# Redesigning a two-helix minibinder against an anti-sigma factor antagonist

The target is an anti-sigma factor antagonist from Alphaproteobacteria, possibly one domain of the full protein. Proteins of this family bind anti-sigma factors and so help set sigma factors free.

Target sequence: MNMTEEMRGEVLVLRLAEARLDASKAPALREELIRRVEAGHDRIVLDLSATEFMDSSGLGALVSGLKRMGARGTLAIAGAQGAVARLFQLTRMDRVFALHPSTDAALAQFGV

Starting binder, a minibinder of 68 residues: MSDDEIDRLFLDIFVDIYREYEREARERRSRRSSGEEIREIMALFASLTGMSPDEYWRMAIEYLRRNQ

Co-folded model of the target and the binder:
Amino acid sequence: MNMTEEMRGEVLVLRLAEARLDASKAPALREELIRRVEAGHDRIVLDLSATEFMDSSGLGALVSGLKRMGARGTLAIAGAQGAVARLFQLTRMDRVFALHPSTDAALAQFGV
Amino acid sequence: MSDDEIDRLFLDIFVDIYREYEREARERRSRRSSGEEIREIMALFASLTGMSPDEYWRMAIEYLRRNQ
């Protein structure tokens, strides 16, 4: 899975370098998110600005990460655009995830 | 949020989407979503909450009836 990670204070920033988040990539993303949550990260920003397409499999991976994180963590989504932003609009994912226009905006919300 | 709170949130979201879909039809206005998109959203939410599409639909319809 093409992804970089960086700690910004207590916040883990994951930058996805996959143009498509569909059934071929969604299982790997799910595993990477769950691994970080199980390692104790409870403040995660996932930057999707390089992602051009996402389907229901990709959204399911995000929700799986959120459910694993539980009541005390935050999974923020940054940089969704184009078709990805439309999917989030159709499914009202702003009521489920903290959505931000950029990683910098998400980090500002965490006070970083 | 607990898993149960997240599952309830998905139900609340689906019901709101469906209510707007029906309202737009009654008012003969441009719909935000097609019927096919509504079914796809419902199927997704069903799978994320561990339910079949039929079970989820029945639950959503009952919720709609109680909250009218």
């Amino acid at each position: 899975m093409n992804m970089t990670e960086e700690m910004r204070g207590e916040v883990l920033v994951l930058r996805l370098a996959e143009a498509r988040l569909d059934a071929s990539k969604a299982p790997a993303l799910r595993e990477e998110l769950i691994r970080r949550v199980e390692a104790g990260h409870d403040r995660i920003v996932l930057d999707l600005s390089a992602t051009e397409f996402m389907d229901s499999s990709g959204l399911g991976a995000l929700v799986s990460g959120l459910k694993r994180m539980g009541a005390r963590g935050t999974l923020a989504i940054a940089g969704a655009q184009g078709a990805v932003a439309r999917l989030f609009q159709l499914t009202r994912m702003d009521r489920v995830f903290a959505l931000h226009p950029s990683t910098d905006a998400a980090l500002a919300q965490f006070g970083v | 949020m607990s898993d149960d709170e997240i599952d309830r949130l998905f139900l609340d979201i689906f019901v709101d989407i469906y209510r707007e879909y029906e309202r737009e039809a009654r008012e003969r206005r441009s719909r935000r979503s097609s019927g096919e998109e509504i079914r796809e959203i419902m199927a997704l939410f069903a799978s994320l909450t561990g339910m079949s599409p039929d079970e989820y639909w029945r639950m959503a319809i009952e919720y709609l009836r109680r909250n009218q």

## The site and the starting interface

The target's site combines a greasy surface with a positively charged rim. Target residues L59, V63, L66, L90, M93 and V96 supply most of the nonpolar area, S56, G60 and T91 lie among them, and K67, R92 and R95 bring the charge. G70 and A71 sit in a nearby loop.

The binder covers this site with two helices. On helix 1, I6, L9, F10, I13 and I17 make mostly nonpolar contacts, while D7 and D16 form salt bridges with target K67 and R95. D3 also lies against K67. On helix 2, I41, L44, F45 and L48 cover the stretch from S56 to M93, and the backbone of L48 hydrogen-bonds to K67. One feature looks awkward: binder R32 sits close to target R92, and like charges repel.

Everything below, structures and outcomes alike, is computed by a prediction model; none of it has been tested at the bench. Each mutant is compared with the reference, meaning the best design so far.

## I41V

The I41V substitution, on helix 2, is predicted to weaken binding, so the starting design stays the reference. In the reference, I41 rests against target L90. V41 has no lasting contact with the target. Valine is one carbon smaller than isoleucine, and that lost reach probably explains the result.

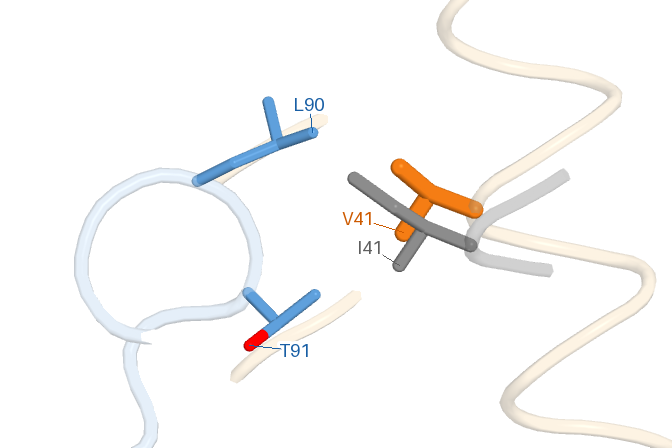
Close-up of I41V with target residues L90 and T91; the old side chain is gray, the new one orange and the target blue. Throughout, dashed lines are the polar contacts of just the one model drawn; the text counts only contacts that most of the models share.

## M42L and F45Y

This mutant pairs two neighboring helix 2 substitutions, M42L and F45Y, and is predicted to bind worse than the reference, which is kept. Residue 42 touches nothing on the target before or after. F45 packs against T91 and M93; Y45 keeps M93 and adds a hydrogen bond from its side chain to the backbone of T91, while L44 also reaches T91. These contacts look at least as good as the old ones, so they do not explain the drop.

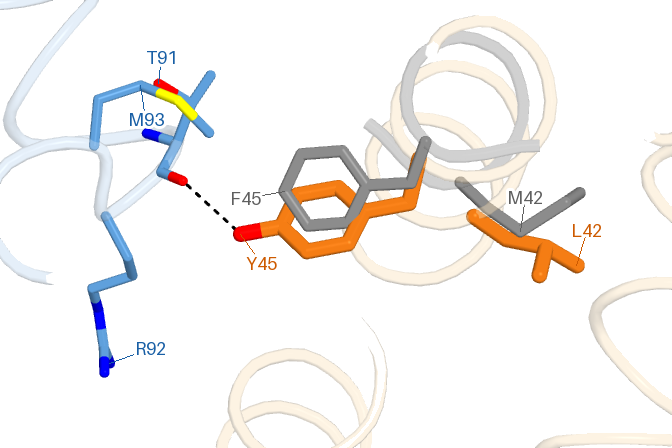
Close-up of F45Y and M42L with target residues T91, R92 and M93.

## L48F

L48F, near the end of helix 2, is predicted to strengthen binding, and it becomes part of the new reference. L48 touches only V63 through its side chain. F48 spreads over L59, G60 and V63, and the backbone hydrogen bond to K67 remains. L44 gives up its contact with L59 in the process. The larger aromatic ring likely buries more of this nonpolar patch than leucine can.

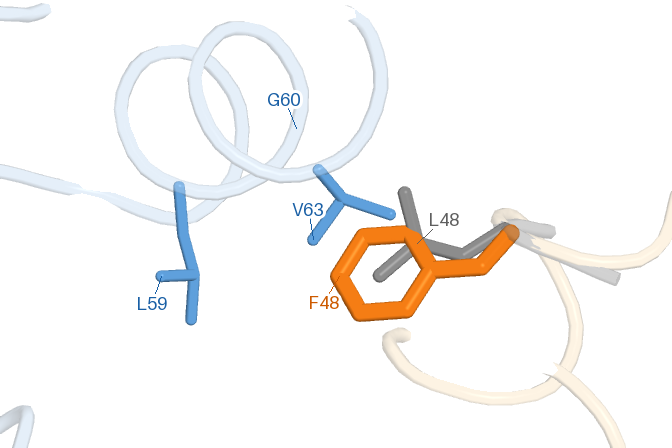
Close-up of L48F with target residues L59, G60 and V63.

## S2T, E5Q, E37Y and T49A

Four substitutions arrive together here: S2T in the N-terminal loop, E5Q on helix 1, and E37Y and T49A on helix 2. The mutant is expected to enhance affinity, and all four are carried forward. The clearest new contact is at position 37, where glutamate only grazes L90 but the tyrosine side chain hydrogen-bonds to that residue's backbone. Residues 2 and 5 stay clear of the target, and A49 comes only marginally near K67. Around them, I41 moves from L90 to T91, L44 picks up T91, and F45 loses its firm contact there. Tyrosine's ability to pair a polar group with an aromatic ring may help, but the four changes are not separated.

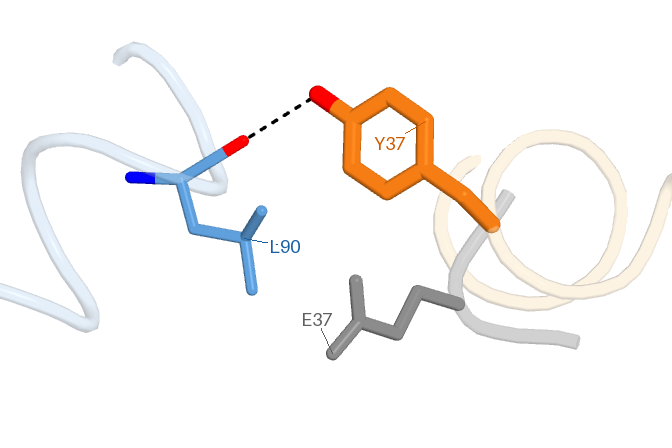
Close-up of E37Y with target residue L90.

## M1F, F10M, I13A and F48D

This mutant combines M1F in the loop, F10M and I13A on helix 1, and F48D on helix 2. It is predicted to bind far worse, and the reference stands. Before the change, the M1 backbone bonds with that of G70, F10 covers V63, M93 and V96, I13 lies on R92 and R95, and F48 fills the patch at L59, G60 and V63. The model no longer places the mutant with confidence, so there are no new contacts to read. Putting a charged aspartate where a phenylalanine met nonpolar residues is a plausible cause, though the other three changes could contribute.

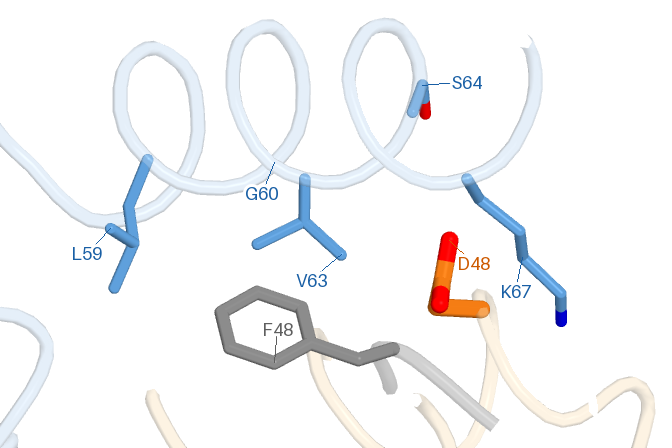
Close-up of F48D with target residues L59, G60, V63, S64 and K67.

## D7W and F48K

D7W on helix 1 and F48K on helix 2 together are predicted to weaken binding severely; neither is kept. In the reference, D7 pairs with the positive charge of K67, and F48 sits on L59, G60 and V63. The mutant has no reliable predicted placement. Both changes look unfavorable on simple grounds, since tryptophan carries no charge to offer K67 and lysine brings one to a nonpolar patch, but their shares cannot be told apart.

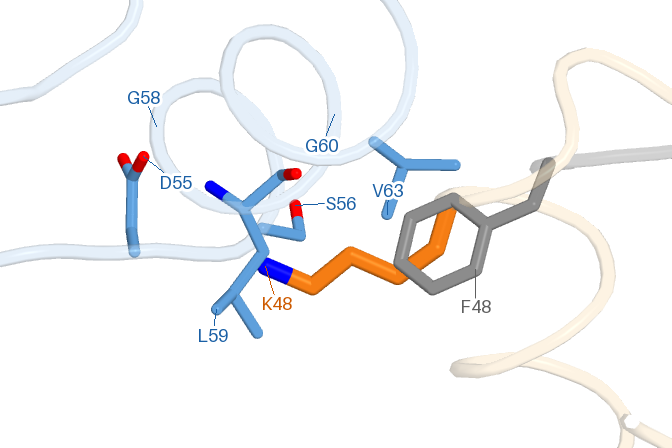
Close-up of F48K, the mutant laid onto the earlier design's pose, with target residues D55, S56, G58, L59, G60 and V63.

## D7Y

D7Y stands alone, and by itself it is predicted to reduce affinity by a large margin. The reference keeps its aspartate. D7 forms a salt bridge with target K67; Y7 makes no lasting contact with the target, and neighboring D3 lets go of K67 too. The likely reason is charge: tyrosine is neutral here and cannot replace aspartate as a partner for lysine.

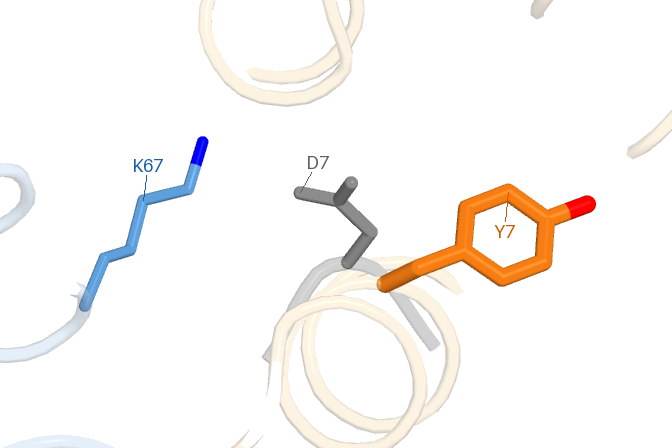
Close-up of D7Y with target residue K67.

## I6M, F10M, I13V and Y37L

Three helix 1 substitutions, I6M, F10M and I13V, join Y37L on helix 2. The mutant is expected to bind much worse, and the reference is unchanged. The originals span much of the site: I6 on L66 and K67, F10 on V63, M93 and V96, I13 on R92 and R95, and Y37 bonded to the backbone of L90. No trustworthy pose emerges for the mutant. Leucine cannot make the hydrogen bond that Y37 makes, but with four changes at once, the blame cannot be assigned.

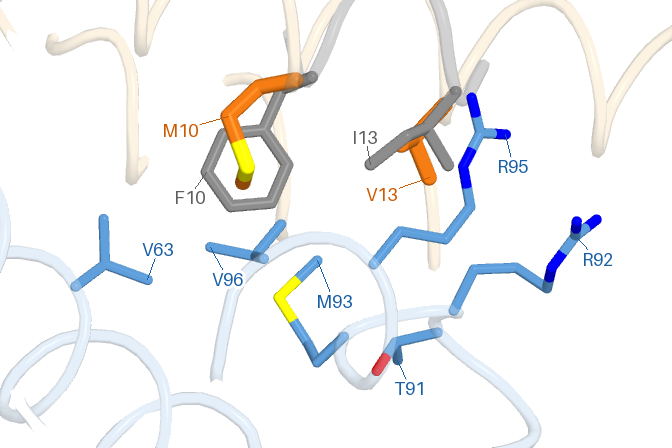
Close-up of I13V and F10M with target residues V63, T91, R92, M93, R95 and V96.

## D7V, F10I, L44I and F48S

D7V and F10I on helix 1 are combined with L44I and F48S on helix 2. Predicted binding falls sharply, and none of the four is adopted. The reference uses D7 for the K67 salt bridge, F10 and F48 for two nonpolar patches, and L44 for S56 and T91. The model gives no dependable placement for the replacements. The loss of charge at position 7 fits the result of D7Y alone, and the small, polar serine at 48 would cover little of the patch. The individual contributions remain unknown.

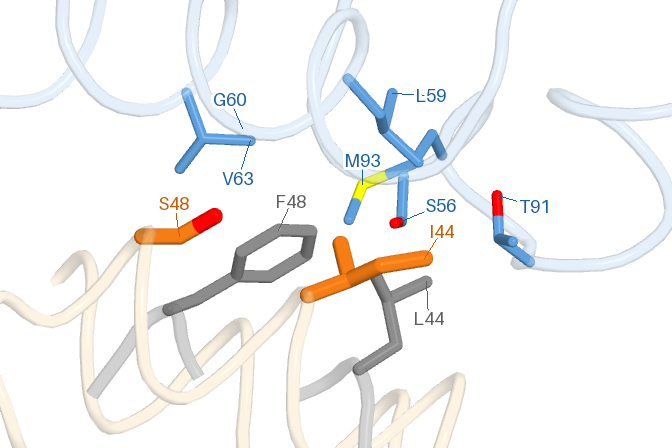
Close-up of F48S and L44I with target residues S56, L59, G60, V63, T91 and M93.

## I41L and L44F

These two helix 2 substitutions, I41L and L44F, give a mutant predicted to bind far worse than the reference, which carries on as it is. I41 contacts T91, and L44 contacts S56 and T91. After the change, the binder's position is too uncertain to interpret. Both new residues are nonpolar, so polarity is not the issue; the extra bulk of phenylalanine at 44 may be hard to fit, but this remains a guess.

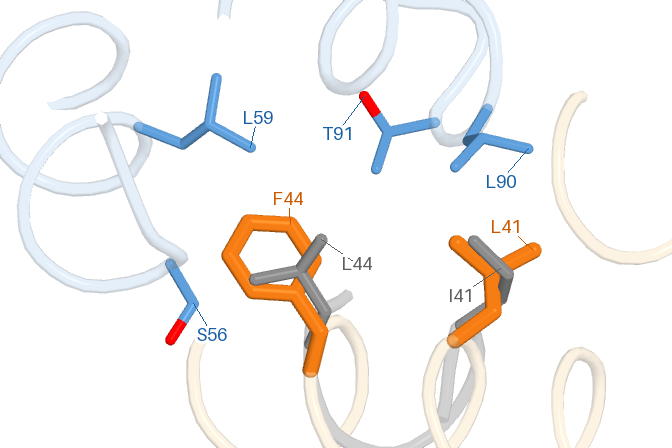
Close-up of L44F and I41L with target residues S56, L59, L90 and T91.

## I13L and L44H

I13L on helix 1 comes with L44H on helix 2, and the pair is predicted to weaken binding heavily. The reference keeps I13, which lies along R92 and R95, and L44, which meets S56 and T91. The modelled complex is again too unsure to show what replaces them. Histidine is more polar than leucine, which may count against it at 44, but I13L is not excluded as a cause.

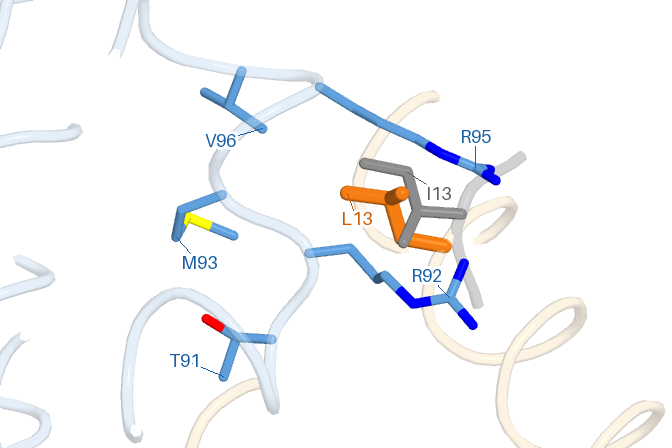
Close-up of I13L with target residues T91, R92, M93, R95 and V96.

## I6L and D16V

With I6L and D16V, both on helix 1, the mutant is predicted to have much lower affinity, and the reference holds. I6 covers L66 and K67, while D16 forms a salt bridge with target R95. No confident arrangement is available for the mutant. Valine has no charge with which to answer the arginine, which makes D16V the more obvious suspect, although the pair is tested only together.

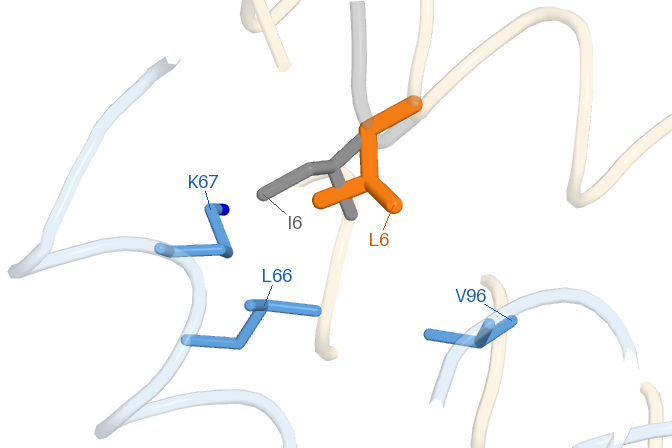
Close-up of I6L with target residues L66, K67 and V96.

## D7L and I38V

D7L on helix 1 and I38V on helix 2 yield another large predicted loss, so D7 and I38 remain. Residue 38 does not touch the target in either version. L7 loses the salt bridge with K67 and finds no steady replacement, and D3 also leaves K67. Two contacts appear elsewhere, T2 with A71 and a salt bridge from E20 to R92, but they do not compensate. Missing negative charge at position 7 is again the simplest explanation.

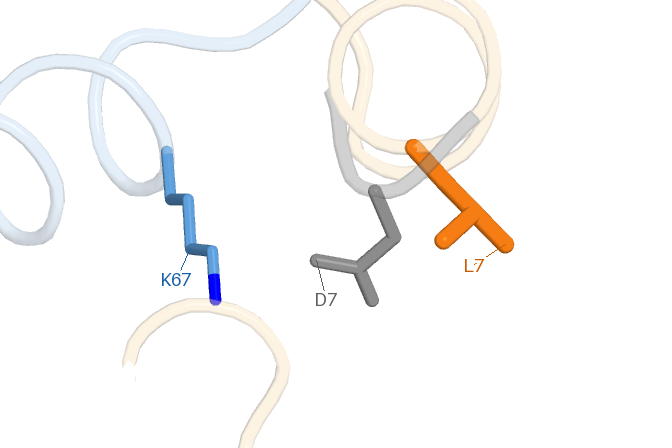
Close-up of D7L with target residue K67.

## F10L

F10L, a single substitution on helix 1, is predicted to bind worse, and F10 is retained. The phenylalanine touches V63, M93 and V96; L10 keeps only M93. On helix 2, Y37 loses its hydrogen bond to L90, and I41 and L44 both lose T91. E20 gains a salt bridge with R92 and F48 gains M93, without making up the difference. Leucine's smaller side chain probably leaves part of this nonpolar surface uncovered.

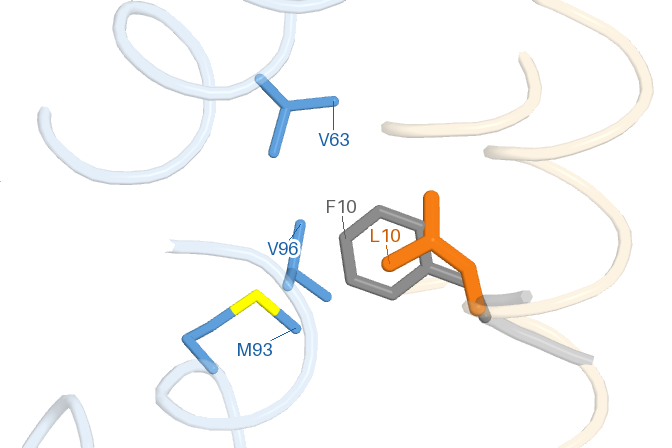
Close-up of F10L with target residues V63, M93 and V96.

## L44Y and F45Y

Two adjacent tyrosines, L44Y and F45Y, enter on helix 2, and the mutant is expected to bind far worse; the reference stays put. Y44 actually touches more of the target than L44 did, reaching S56, L59, L87 and T91. Y45 hydrogen-bonds to the backbone of T91, and I41 gains L90. Against that, F48 loses its backbone hydrogen bond to K67. That one loss hardly seems enough to account for so large a drop, and the contacts leave it largely unexplained.

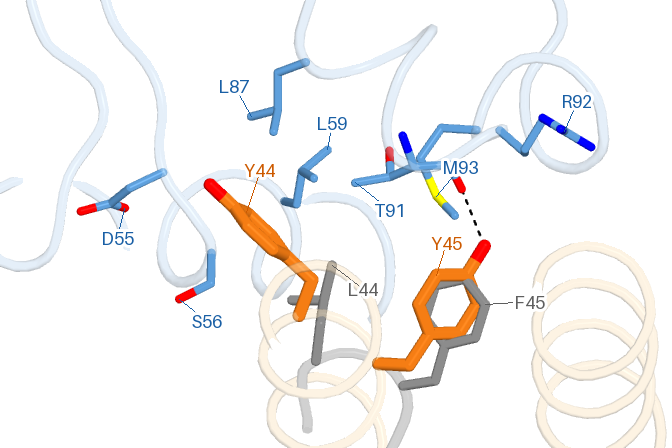
Close-up of L44Y and F45Y with target residues D55, S56, L59, L87, T91, R92 and M93.

## D3S, D7L, E24A and F48L

D3S, D7L and E24A on helix 1 are joined by F48L on helix 2, which restores the starting residue there. Affinity is predicted to fall a long way, and nothing is carried forward. S3 has only a faint contact with K67, and L7 has none, so two acidic side chains near that lysine are gone. L48 keeps L59, V63 and the backbone bond but loses G60. E24 was not at the interface. The loss of negative charge beside K67 is the likeliest main factor, though the changes are not separated.

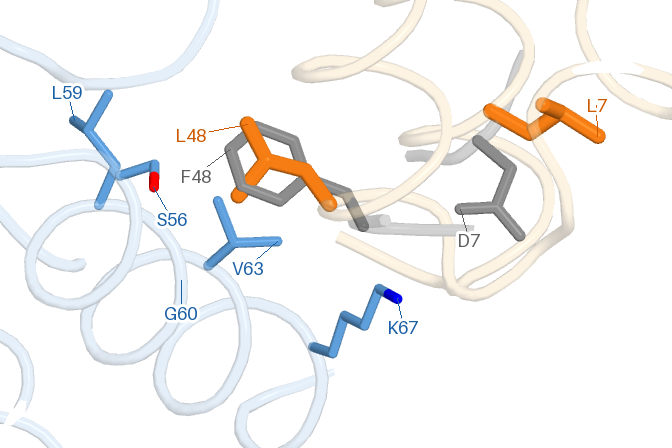
Close-up of F48L and D7L with target residues S56, L59, G60, V63 and K67.

## D3N, I6L, L44V and A49V

This mutant has D3N and I6L on helix 1 and L44V and A49V on helix 2. Its predicted binding is about level with the reference, which is therefore kept. N3 stays against K67 and adds a side-chain hydrogen bond to its backbone, L6 holds the same residues as I6, and V49 is as marginal as A49. V44 retains S56 but loses T91. Elsewhere, M1 and Y37 lose their hydrogen bonds, while E20 gains R92 and F48 gains M93. Gains and losses may simply offset each other.

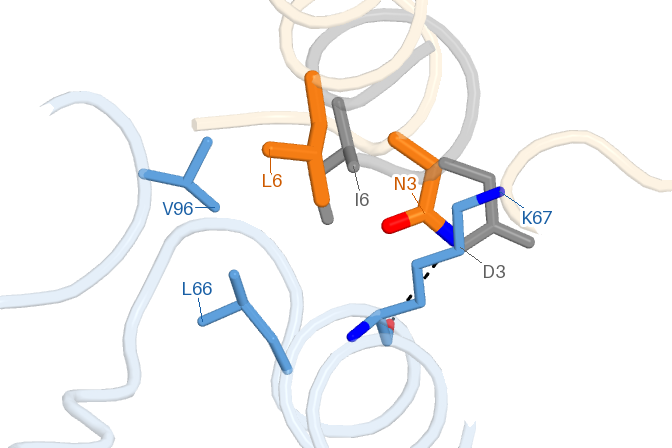
Close-up of I6L and D3N with target residues L66, K67 and V96.

## A25V and F45Y

A25V on helix 1 and F45Y on helix 2 together are predicted to bind better than the reference, and both are adopted. Residue 25 has no contact with the target in either form. F45 only skims T91 and M93, whereas the Y45 side chain hydrogen-bonds to the backbone of T91. I17 loses R92 along the way. The new polar contact may well help, but F45Y also appears in two mutants predicted to be worse, so its value seems to depend on what surrounds it, and A25V may play a part.

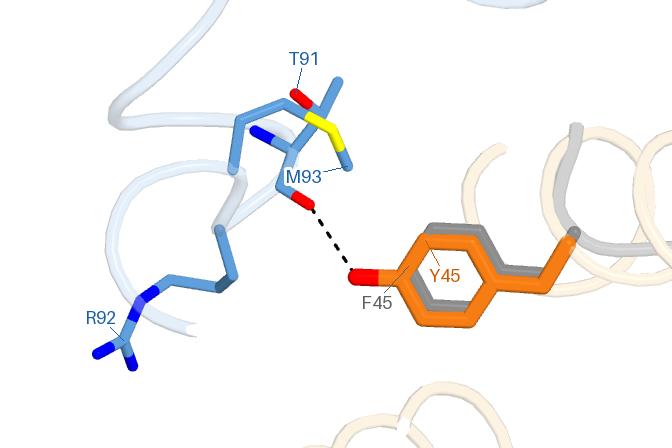
Close-up of F45Y with target residues T91, R92 and M93.

## The final design

The last mutant is the overall best, predicted to bind far better than the starting design. It carries S2T, E5Q, A25V, E37Y, F45Y, L48F and T49A.

Final binder: MTDDQIDRLFLDIFVDIYREYEREVRERRSRRSSGEYIREIMALYASFAGMSPDEYWRMAIEYLRRNQ

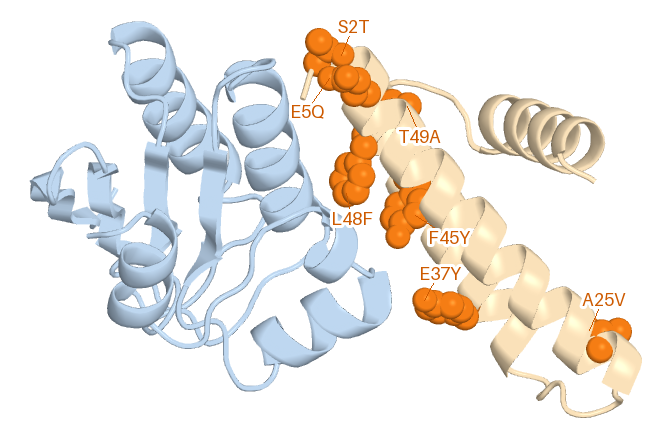
The whole final complex, with the target in pale blue, the binder in pale orange, and the side chains that differ from the start as orange spheres.

## What this target wants from a binder

The predictions favor a binder that meets the target's positive rim with negative charge and its greasy center with well-sized nonpolar side chains.

Position 7 gives the firmest lesson. It should be an aspartate facing K67: D7Y alone is predicted to be far worse, and every mutant with tryptophan, valine or leucine there falls just as hard. D16 probably does the same job for R95, though its only replacement came with I6L. Since I6L also appears in a mutant that holds level, D16V is the likelier problem. Position 3 is looser, as asparagine is tolerated in that same mutant.

Position 10 favors phenylalanine, which covers V63, M93 and V96; leucine alone is predicted to be worse. Position 48 also favors phenylalanine, which improves on leucine when changed alone. Mutants with aspartate, lysine or serine there do badly, always alongside other changes. Position 41 favors isoleucine over the shorter valine. I13 and L44 are best left alone for now: no replacement improves the prediction, but none is tested by itself.

Tyrosines at 37 and 45 can add hydrogen bonds to the target's backbone at L90 and T91. Both belong to improved designs, yet neither is isolated, and the one at 45 depends on context.

The main things to avoid are losing the acid at 7, trimming the large nonpolar side chains, and placing charge against the patch at L59, G60 and V63. A count of contacts is also a poor guide: L44Y with F45Y touches more of the target in places and is still predicted to bind far worse.